# Antibody Fv variants against a DNA methyl-transfer protein

The target was methylated-DNA--protein-cysteine methyltransferase from Actinomycetota, possibly one domain of it: MAAITDEQVETVRALVASVPSGAVTTYGDIADAAGLPSPRIVAWIMRTDSSDLPWHRVIRASGRPAPHLATRQLERLRAEGVLARDGRIALAEYRHTF

The starting Fv, with VH and VL each numbered sequentially: VH: EVQLVQSGAEVKKPGASVKVSCKASGYTSTSYFIHWVRQAPGQGLEWIGGIITVVNVGVYRRKFQGRVTMTADTSTSTVYMELSSLRSEDTAVYYCARVGMHFALDVWGQGTLVTVSS VL: DVQVTQSPSSLSASVGDRVTITCRSSQSLKNDYGKTGLSWYLHKPGKAPQLLIYEASNRASGVPDRFSGSGSGTDFTLTISSLQPEDFATYYCMQIDDLPDTFGQGTKVEIK

The two are predicted to dock like this:
């Protein structure tokens, strides 16, 4: 695999930062928009230092939150009007387009 | 061709720390995605954590949180894993490995034996 | 955490035998962030592990075609179609679809 560049990291961070309140995106959507070969790269970047980003607005393609953050993520999303049913967020209702 | 060369074997007492290095060669960029994996005697492989070098922040398995730190020095193309508060059960061979484009560990260092004994 | 469980723990076989090792995941790997993140490794004493299979079924570069991987969802298989003397080793599956990344317990293949 080619190395991950500073520009790619900053592009991912900018894409996450651009997701507005009341919307969500997926790791895959960010990877596609950033021209990255895998959503796993986005997941790793998000696990590093993302305290300054709306990380709660990034979810799995299944509509489920990241397992390690599920409670916090769903609470923040609910405060923004994004509602889960049975732990799943309906992407069709809330999905941000890049 | 990417190669990973690790530092030599270490003998430590309980309570000490160890810092293992992993030097990459053959990269054309300063950014790498490196995992650390260990194998204790008679045990299987165990993932410890990983680091994207350009971010220089590690992500660790929960059992190692608070005892492990992964860092990178891009000027020397070297990644480090430091494990503190060593116990006898930390005796293991420690490997660094590159995460390839398919997220499999496609290039491995030769391993570093760390022995913790009183 | 996603657990992956291998069976058998060990086996003895003769050169030329067909060997099958299974890996079962505690949750489906189909619905992850992309492709199925299940890989297989070979590990011999005193050597670094070697990647054999990535994404459940793709052989890594330089791996002989007697090695094949199959499966989806929760059940995965590594097959060695005709065991060679150099194939005695311990084999590990690894899932990477959910952190923390986890290895199976290993399957030791001994040549009789």
């Amino acid at each position: 695999m080619a190395a991950i560049t500073d520009e790619q990291v900053e592009t991912v961070r900018a894409l996450v930062a651009s997701v507005p309140s009341g919307a969500v995106t997926t790791y895959g959507d960010i990877a596609d928009a950033a021209g990255l070969p895998s959503p796993r790269i986005v997941a790793w970047i998000m696990r590093t230092d993302s305290s300054d980003l709306p990380w709660h607005r990034v979810i799995r393609a299944s509509g489920r939150p990241a397992p390690h953050l599920a409670t916090r993520q769903l609470e923040r999303l609910r405060a923004e009007g994004v509602l889960a049913r049975d732990g799943r967020i309906a992407l069709a209702e809330y999905r941000h387009t890049f | 061709e990417v190669q990973l060369v690790q530092s030599g074997a270490e003998v430590k007492k309980p309570g000490a720390s160890v810092k293992v290095s992993c030097k990459a060669s053959g990269y054309t960029s300063t950014s790498y995605f490196i995992h650390w994996v260990r194998q204790a005697p008679g045990q299987g492989l165990e993932w410890i954590g990983g680091i994207i070098t350009v971010v220089n922040v590690g992500v660790y398995r929960r059992k190692f949180q608070g005892r492990v730190t992964m860092t990178a020095d891009t000027s020397t193309s070297t990644v480090y894993m430091e494990l503190s508060s060593l116990r006898s059960e930390d005796t293991a061979v420690y490997y660094c490995a590159r995460v390839g484009m398919h997220f499999a560990l496609d290039v491995w260092g030769q391993g570093t034996l760390v022995t913790v004994s009183s | 955490d996603v657990q992956v469980t291998q069976s058998p723990s060990s086996l003895s076989a003769s050169v030329g035998d067909r060997v099958t090792i299974t890996c079962r995941s505690s949750q489906s790997l189909k619905n992850d962030y992309g492709k199925t993140g299940l890989s297989w490794y070979l590990h011999k004493p005193g050597k670094a592990p070697q990647l054999l299979i990535y994404e459940a079924s793709n052989r890594a570069s330089g791996v002989p075609d007697r090695f094949s991987g199959s499966g989806s969802g929760t059940d995965f298989t590594l097959t060695i179609s005709s065991l060679q003397p150099e194939d005695f080793a311990t084999y590990y599956c690894m899932q990477i679809d959910d952190l923390p990344d986890t290895f199976g317990q290993g399957t030791k293949v001994e040549i009789k």

All structures and outcomes here were computed predictions, with no experimental measurement behind them.

## Trial 1: VH G50->N

VH G50 lay in CDR-H2. Its partners were unknown, because the starting design could not be placed reliably on the target. Asparagine came out behind in the prediction, and the starting design remained the template. The variant's placement was also uncertain, so contacts offered no explanation.

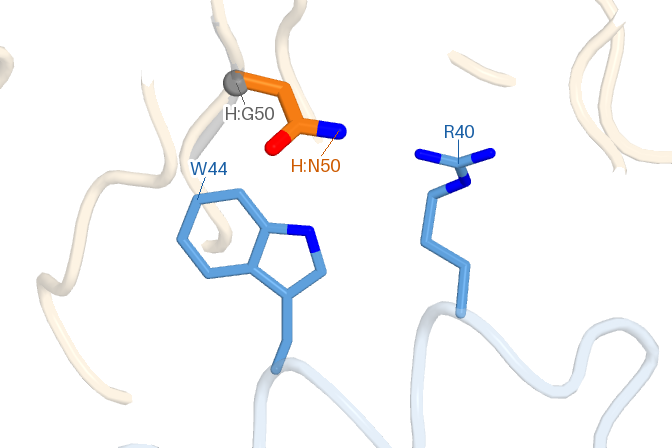
VH G50->N near target R40 and W44, with the old binder laid onto the new pose, the old side chain gray, the new one orange and target residues blue. These views use one predicted model apiece and draw its polar contacts as dashes; the description keeps to bonds found in a majority of the models.

## Trial 2: VH V99->Y

VH V99 in CDR-H3, also without assignable contacts, was exchanged for a much larger aromatic residue. The variant was inferior by the score and was dropped. No dependable binding mode emerged to show what the ring did.

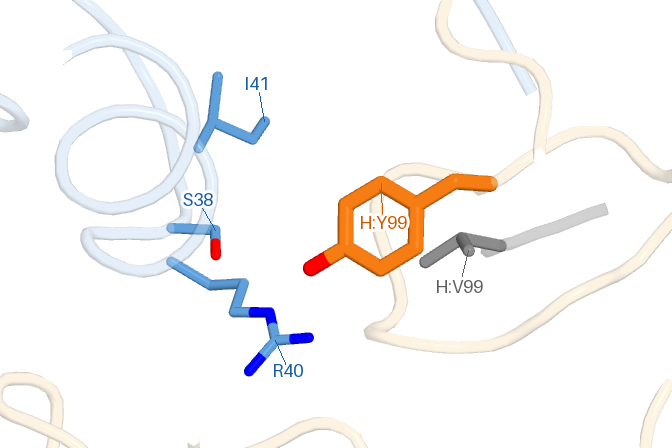
VH V99->Y with target S38, R40 and I41.

## Trial 3: VH R98->V

This substitution removed a long, positively charged side chain, its partners undefined, from the base of CDR-H3. Predicted binding was reduced, and the template stood. The complex remained too uncertain to suggest a cause.

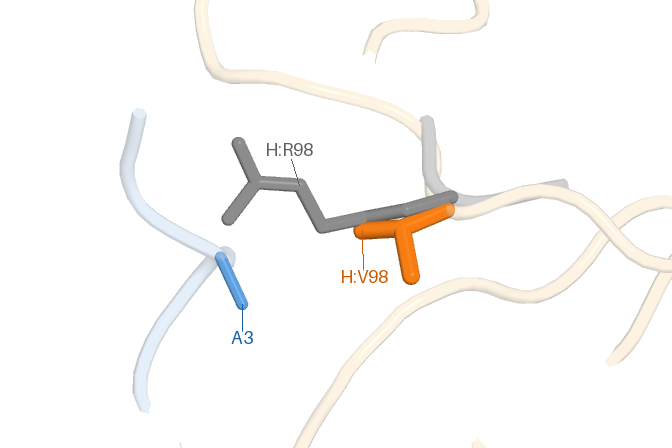
VH R98->V near target A3, with the old binder laid onto the new pose.

## Trial 4: VL L99->I

VL L99 in CDR-L3, whose contacts could not be established, was replaced by its isomer. Isoleucine came out ahead in the prediction, and the variant became the template.

The Fv now had a credible placement. VL I99 rested against target W44 and R47 and made a backbone hydrogen bond to R47. Since size and hydrophobicity were essentially conserved, shape probably mattered: branching closer to the main chain may have steadied the loop or fitted this helical surface better.

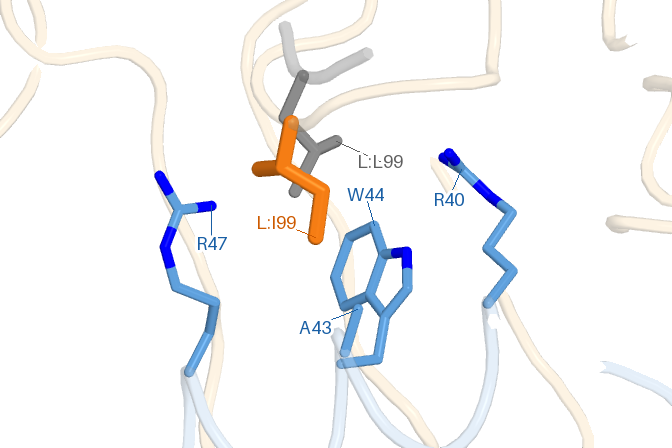
VL L99->I with target R40, A43, W44 and R47.

## Trial 5: VH F103->Y

VH F103 in CDR-H3 touched target M1, S38, R40 and I41, and tyrosine added a hydroxyl to its ring. The variant was inferior by the score, so phenylalanine stayed.

The tyrosine kept target R40 and I41, gave up M1 and S38, and reached W44 as the Fv shifted. New contacts formed with target T5, D6 and V9, but VH V59 left target T48, and VL D32 lost its hydrogen bond to the backbone of target G28. Accommodating the hydroxyl apparently disturbed the wider interface.

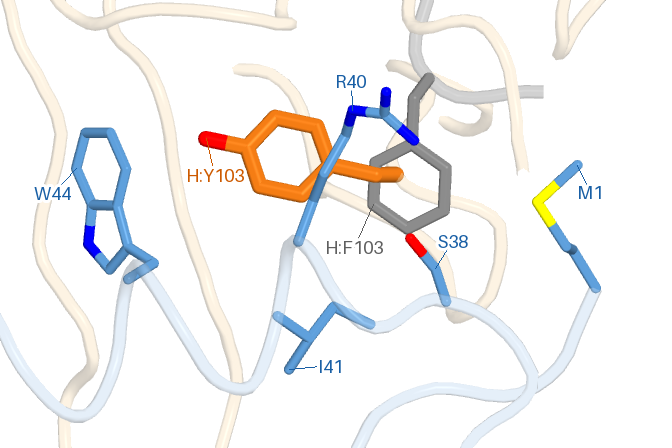
VH F103->Y with target M1, S38, R40, I41 and W44.

## Trial 6: VH V59->Y

VH V59 in CDR-H2 sat against target W44, R47 and T48. With tyrosine there, predicted binding was greatly reduced, and the template was retained. The variant could no longer be positioned with confidence. A plausible reading was that the space beside this helix admitted a compact valine but not a long aromatic side chain.

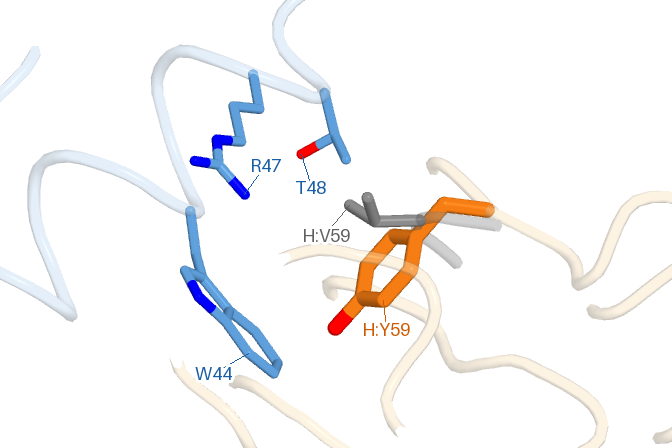
VH V59->Y with target W44, R47 and T48.

## Trial 7: VH I52->P

VH I52, also in CDR-H2, made a nonpolar contact with target W44. Proline came out far behind in the prediction and was discarded. Again no reliable placement survived. Proline restricts the main chain and lacks an amide hydrogen, so it may have distorted the loop as well as removing the isoleucine's packing.

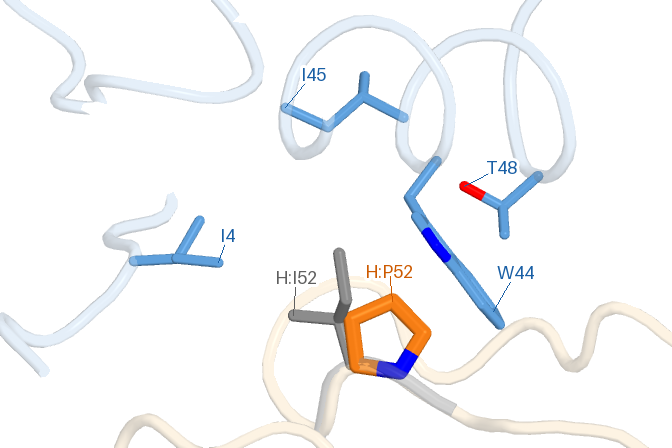
VH I52->P with target I4, W44, I45 and T48, the variant laid onto the earlier design's pose.

## Trial 8: VL N31->D

VL N31 in CDR-L1 lay against target P39. Aspartate has nearly the same shape but carries a negative charge. The variant was far superior by the score and became the template.

VL D31 kept the contact with target P39, and it both touched target R40 and formed a salt bridge with it. Elsewhere, VL L29 gained a backbone hydrogen bond to the same arginine, and VH R98 reached target M1. The likely benefit was a complementary charge delivered without extra bulk.

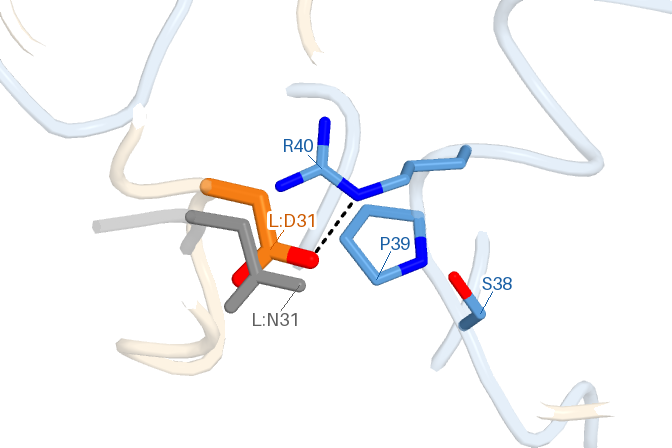
VL N31->D with target S38, P39 and R40.

## Trial 9: VL D32->T

The neighboring VL D32 hydrogen-bonded to the backbone of target Y27, G28 and A61, and nestled among G28, P39, R60 and A61. Threonine sharply reduced predicted binding, and aspartate was kept.

The threonine touched only target R60, with which it formed a hydrogen bond. VL Y33 found additional contacts, but VL D31 left target P39 and VL L29 lost its bond to target R40. A carboxylate can accept hydrogen bonds from several backbone amides at once, an anchoring role that a single hydroxyl probably could not fill.

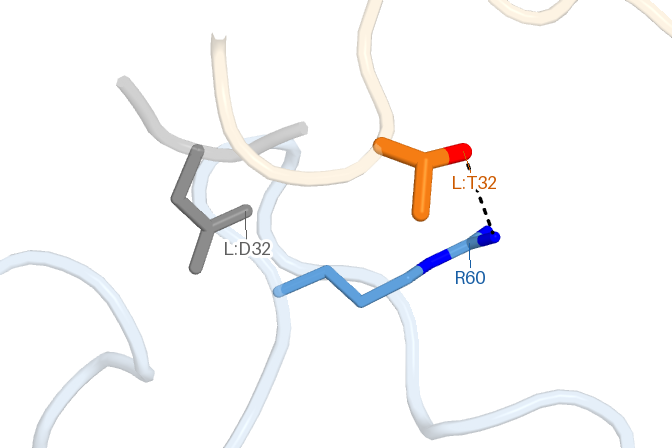
VL D32->T with target R60, the old binder laid onto the new pose.

## Trial 10: VH F103->W + VL D98->M

In the template, VH F103 contacted target S38, R40 and I41, while VL D98 in CDR-L3 touched target P67 and hydrogen-bonded to H68. The double substitution came out far behind in the prediction, and neither change was kept.

The tryptophan held target R40 and I41 but exchanged S38 for W44, and the methionine found no lasting partner. VH S31 also lost its hold on target I4. Crowding by the larger ring or loss of the aspartate's contacts could have contributed, but the trial did not separate them.

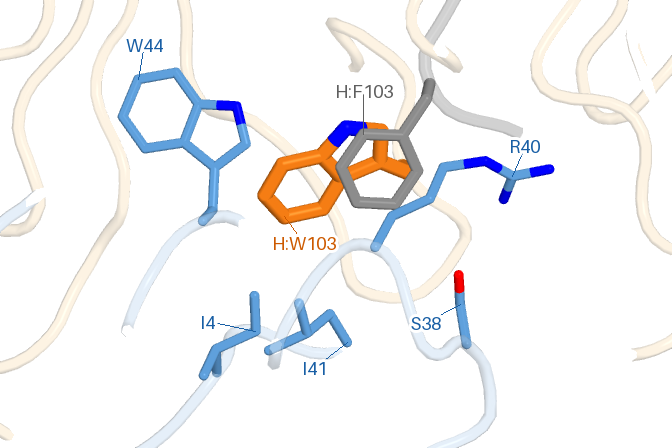
VH F103->W with target I4, S38, R40, I41 and W44.

## Trial 11: VH F103->Y

Tyrosine was tried again, now on the template carrying VL D31, where VH F103 lay against target S38, R40 and I41. Predicted binding was reduced, and the template did not change.

The tyrosine retained target R40 and I41 and hydrogen-bonded to W44, but lost S38. VL Y33 also parted from target P37 and S38, and VL I96 no longer packed against target R40. Every larger ring tried here had traded S38 for W44, suggesting that phenylalanine already suited the space and that a new hydrogen bond did not repay the lost packing.

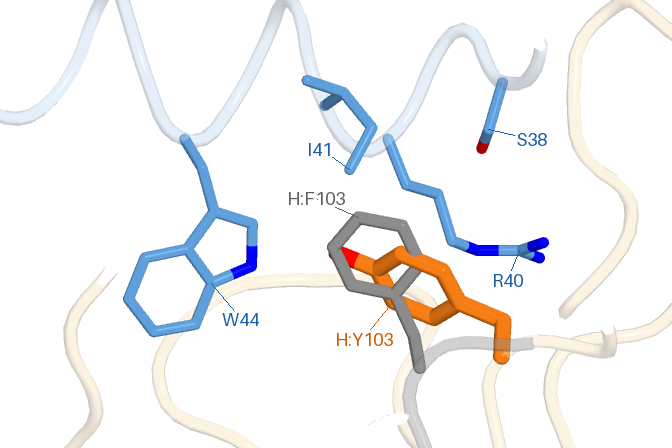
VH F103->Y with target S38, R40, I41 and W44.

## Trial 12: VL D98->F

VL D98, which touched target P67 and hydrogen-bonded to H68, was this time replaced alone. Predicted binding was essentially unchanged, and the template kept its aspartate.

The phenylalanine lay against target R60 and P67. VL K30 gained a backbone hydrogen bond to target R60, whereas VL D97 lost its salt bridge to that residue and the bond to target H68 disappeared. Gains and losses seemed to cancel, implying that an acid was not essential here.

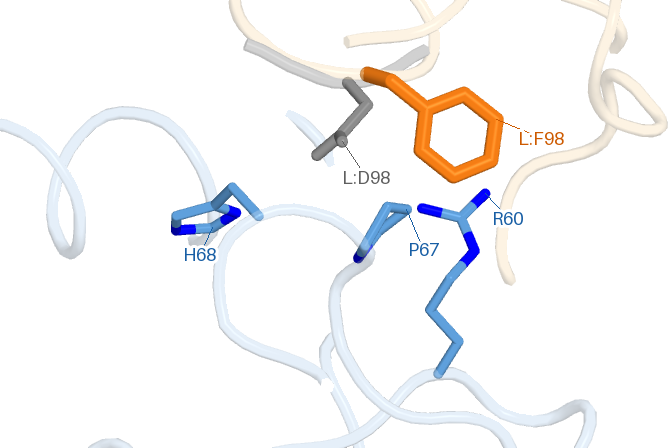
VL D98->F with target R60, P67 and H68.

## Trial 13: VH G58->I + VH M101->D

VH G58 in CDR-H2 had no persistent target contact, and VH M101 in CDR-H3 only grazed target M1, A2 and P37. The pair was superior by the score, and both substitutions entered the template.

VH I58 made a backbone hydrogen bond to target T48, while VH D101 touched target M1 and hydrogen-bonded to its backbone. VH V55 settled against target I4, T5 and D6, as VH S31 left target I4 and VH V54 left target D6. Replacing glycine may have stiffened CDR-H2, and aspartate may have suited the polar start of the target chain, but neither could be credited alone.

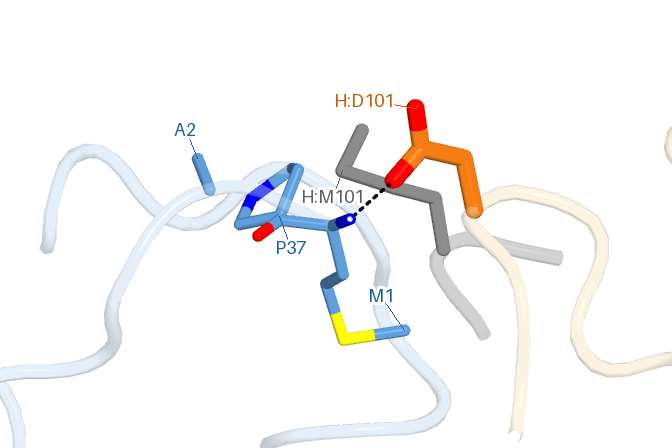
VH M101->D with target M1, A2 and P37.

## Trial 14: VH V57->Y

VH V57 in CDR-H2 rested on target W44 and I45. Tyrosine came out behind in the prediction and was not carried forward.

The ring kept target I45 and reached V9 and T48, but left W44. Although VH I52 gained contact with target W44, VH H35 lost it, VH F33 lost target I41, and VH V55 lost target I4. The extra bulk probably loosened the fit of its neighbors against this hydrophobic patch.

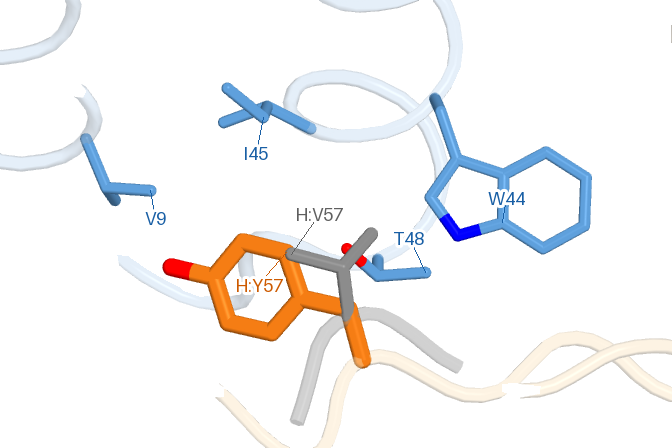
VH V57->Y with target V9, W44, I45 and T48.

## Trial 15: VH I51->F

VH I51 in CDR-H2 made only glancing contact with target W44. Phenylalanine finished about level in the prediction, and the template was retained. The ring likewise only brushed W44, and the one gain elsewhere was a backbone hydrogen bond between VL L29 and target R40. This side chain probably contributed little to recognition.

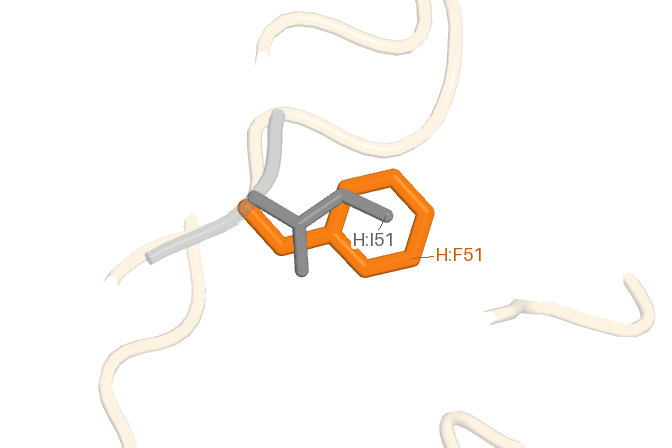
VH I51->F, with no target residue close enough to be drawn.

## The final design and what the target favored

The best design was the template from trial 13, carrying VH G58->I + VH M101->D + VL N31->D + VL L99->I. It came out far ahead of the start in the prediction, with a confidently modelled interface.

Its sequence was: VH: EVQLVQSGAEVKKPGASVKVSCKASGYTSTSYFIHWVRQAPGQGLEWIGGIITVVNVIVYRRKFQGRVTMTADTSTSTVYMELSSLRSEDTAVYYCARVGDHFALDVWGQGTLVTVSS VL: DVQVTQSPSSLSASVGDRVTITCRSSQSLKDDYGKTGLSWYLHKPGKAPQLLIYEASNRASGVPDRFSGSGSGTDFTLTISSLQPEDFATYYCMQIDDIPDTFGQGTKVEIK

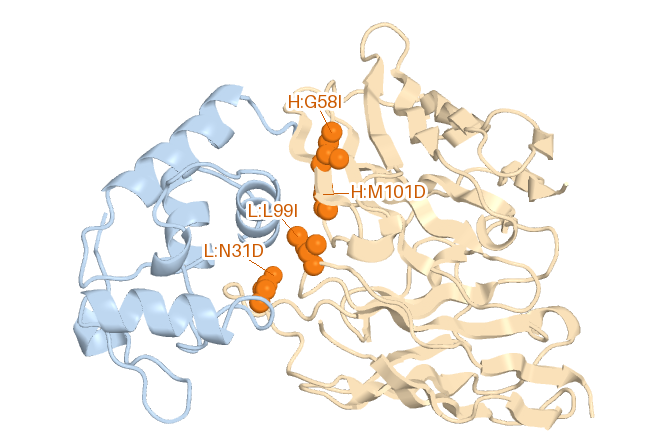
The whole final complex, with the target pale blue, the binder pale orange and the side chains that differ from the start as orange spheres.

The predictions favored acidic VL residues around target R40 and R60. VL D31 paired with R40 and VL D97 with both arginines, while VL D32 anchored CDR-L1 to the backbone of target Y27, G28 and A61. Beside it, VL Y33 hydrogen-bonded to target D32.

Around target W44, they favored branched aliphatic side chains: valine at VH 57 and 59, and isoleucine at VL 99 and VH 52, the latter touching target I4 in the final complex. VH F33, H35 and W47 added ring contacts with target W44. Phenylalanine was preferred at VH 103, against target S38, R40 and I41. VH I58 and D101 were favored as a pair, hydrogen-bonding to target T48 and M1 respectively.

The predictions tolerated phenylalanine at VH 51 and VL 98 without rewarding it. They argued against tyrosine at VH 57, 59 or 103, proline at VH 52, and giving up the carboxylate at VL 32. Overall, they preferred matched charge, backbone hydrogen bonds and compact packing to added aromatic bulk.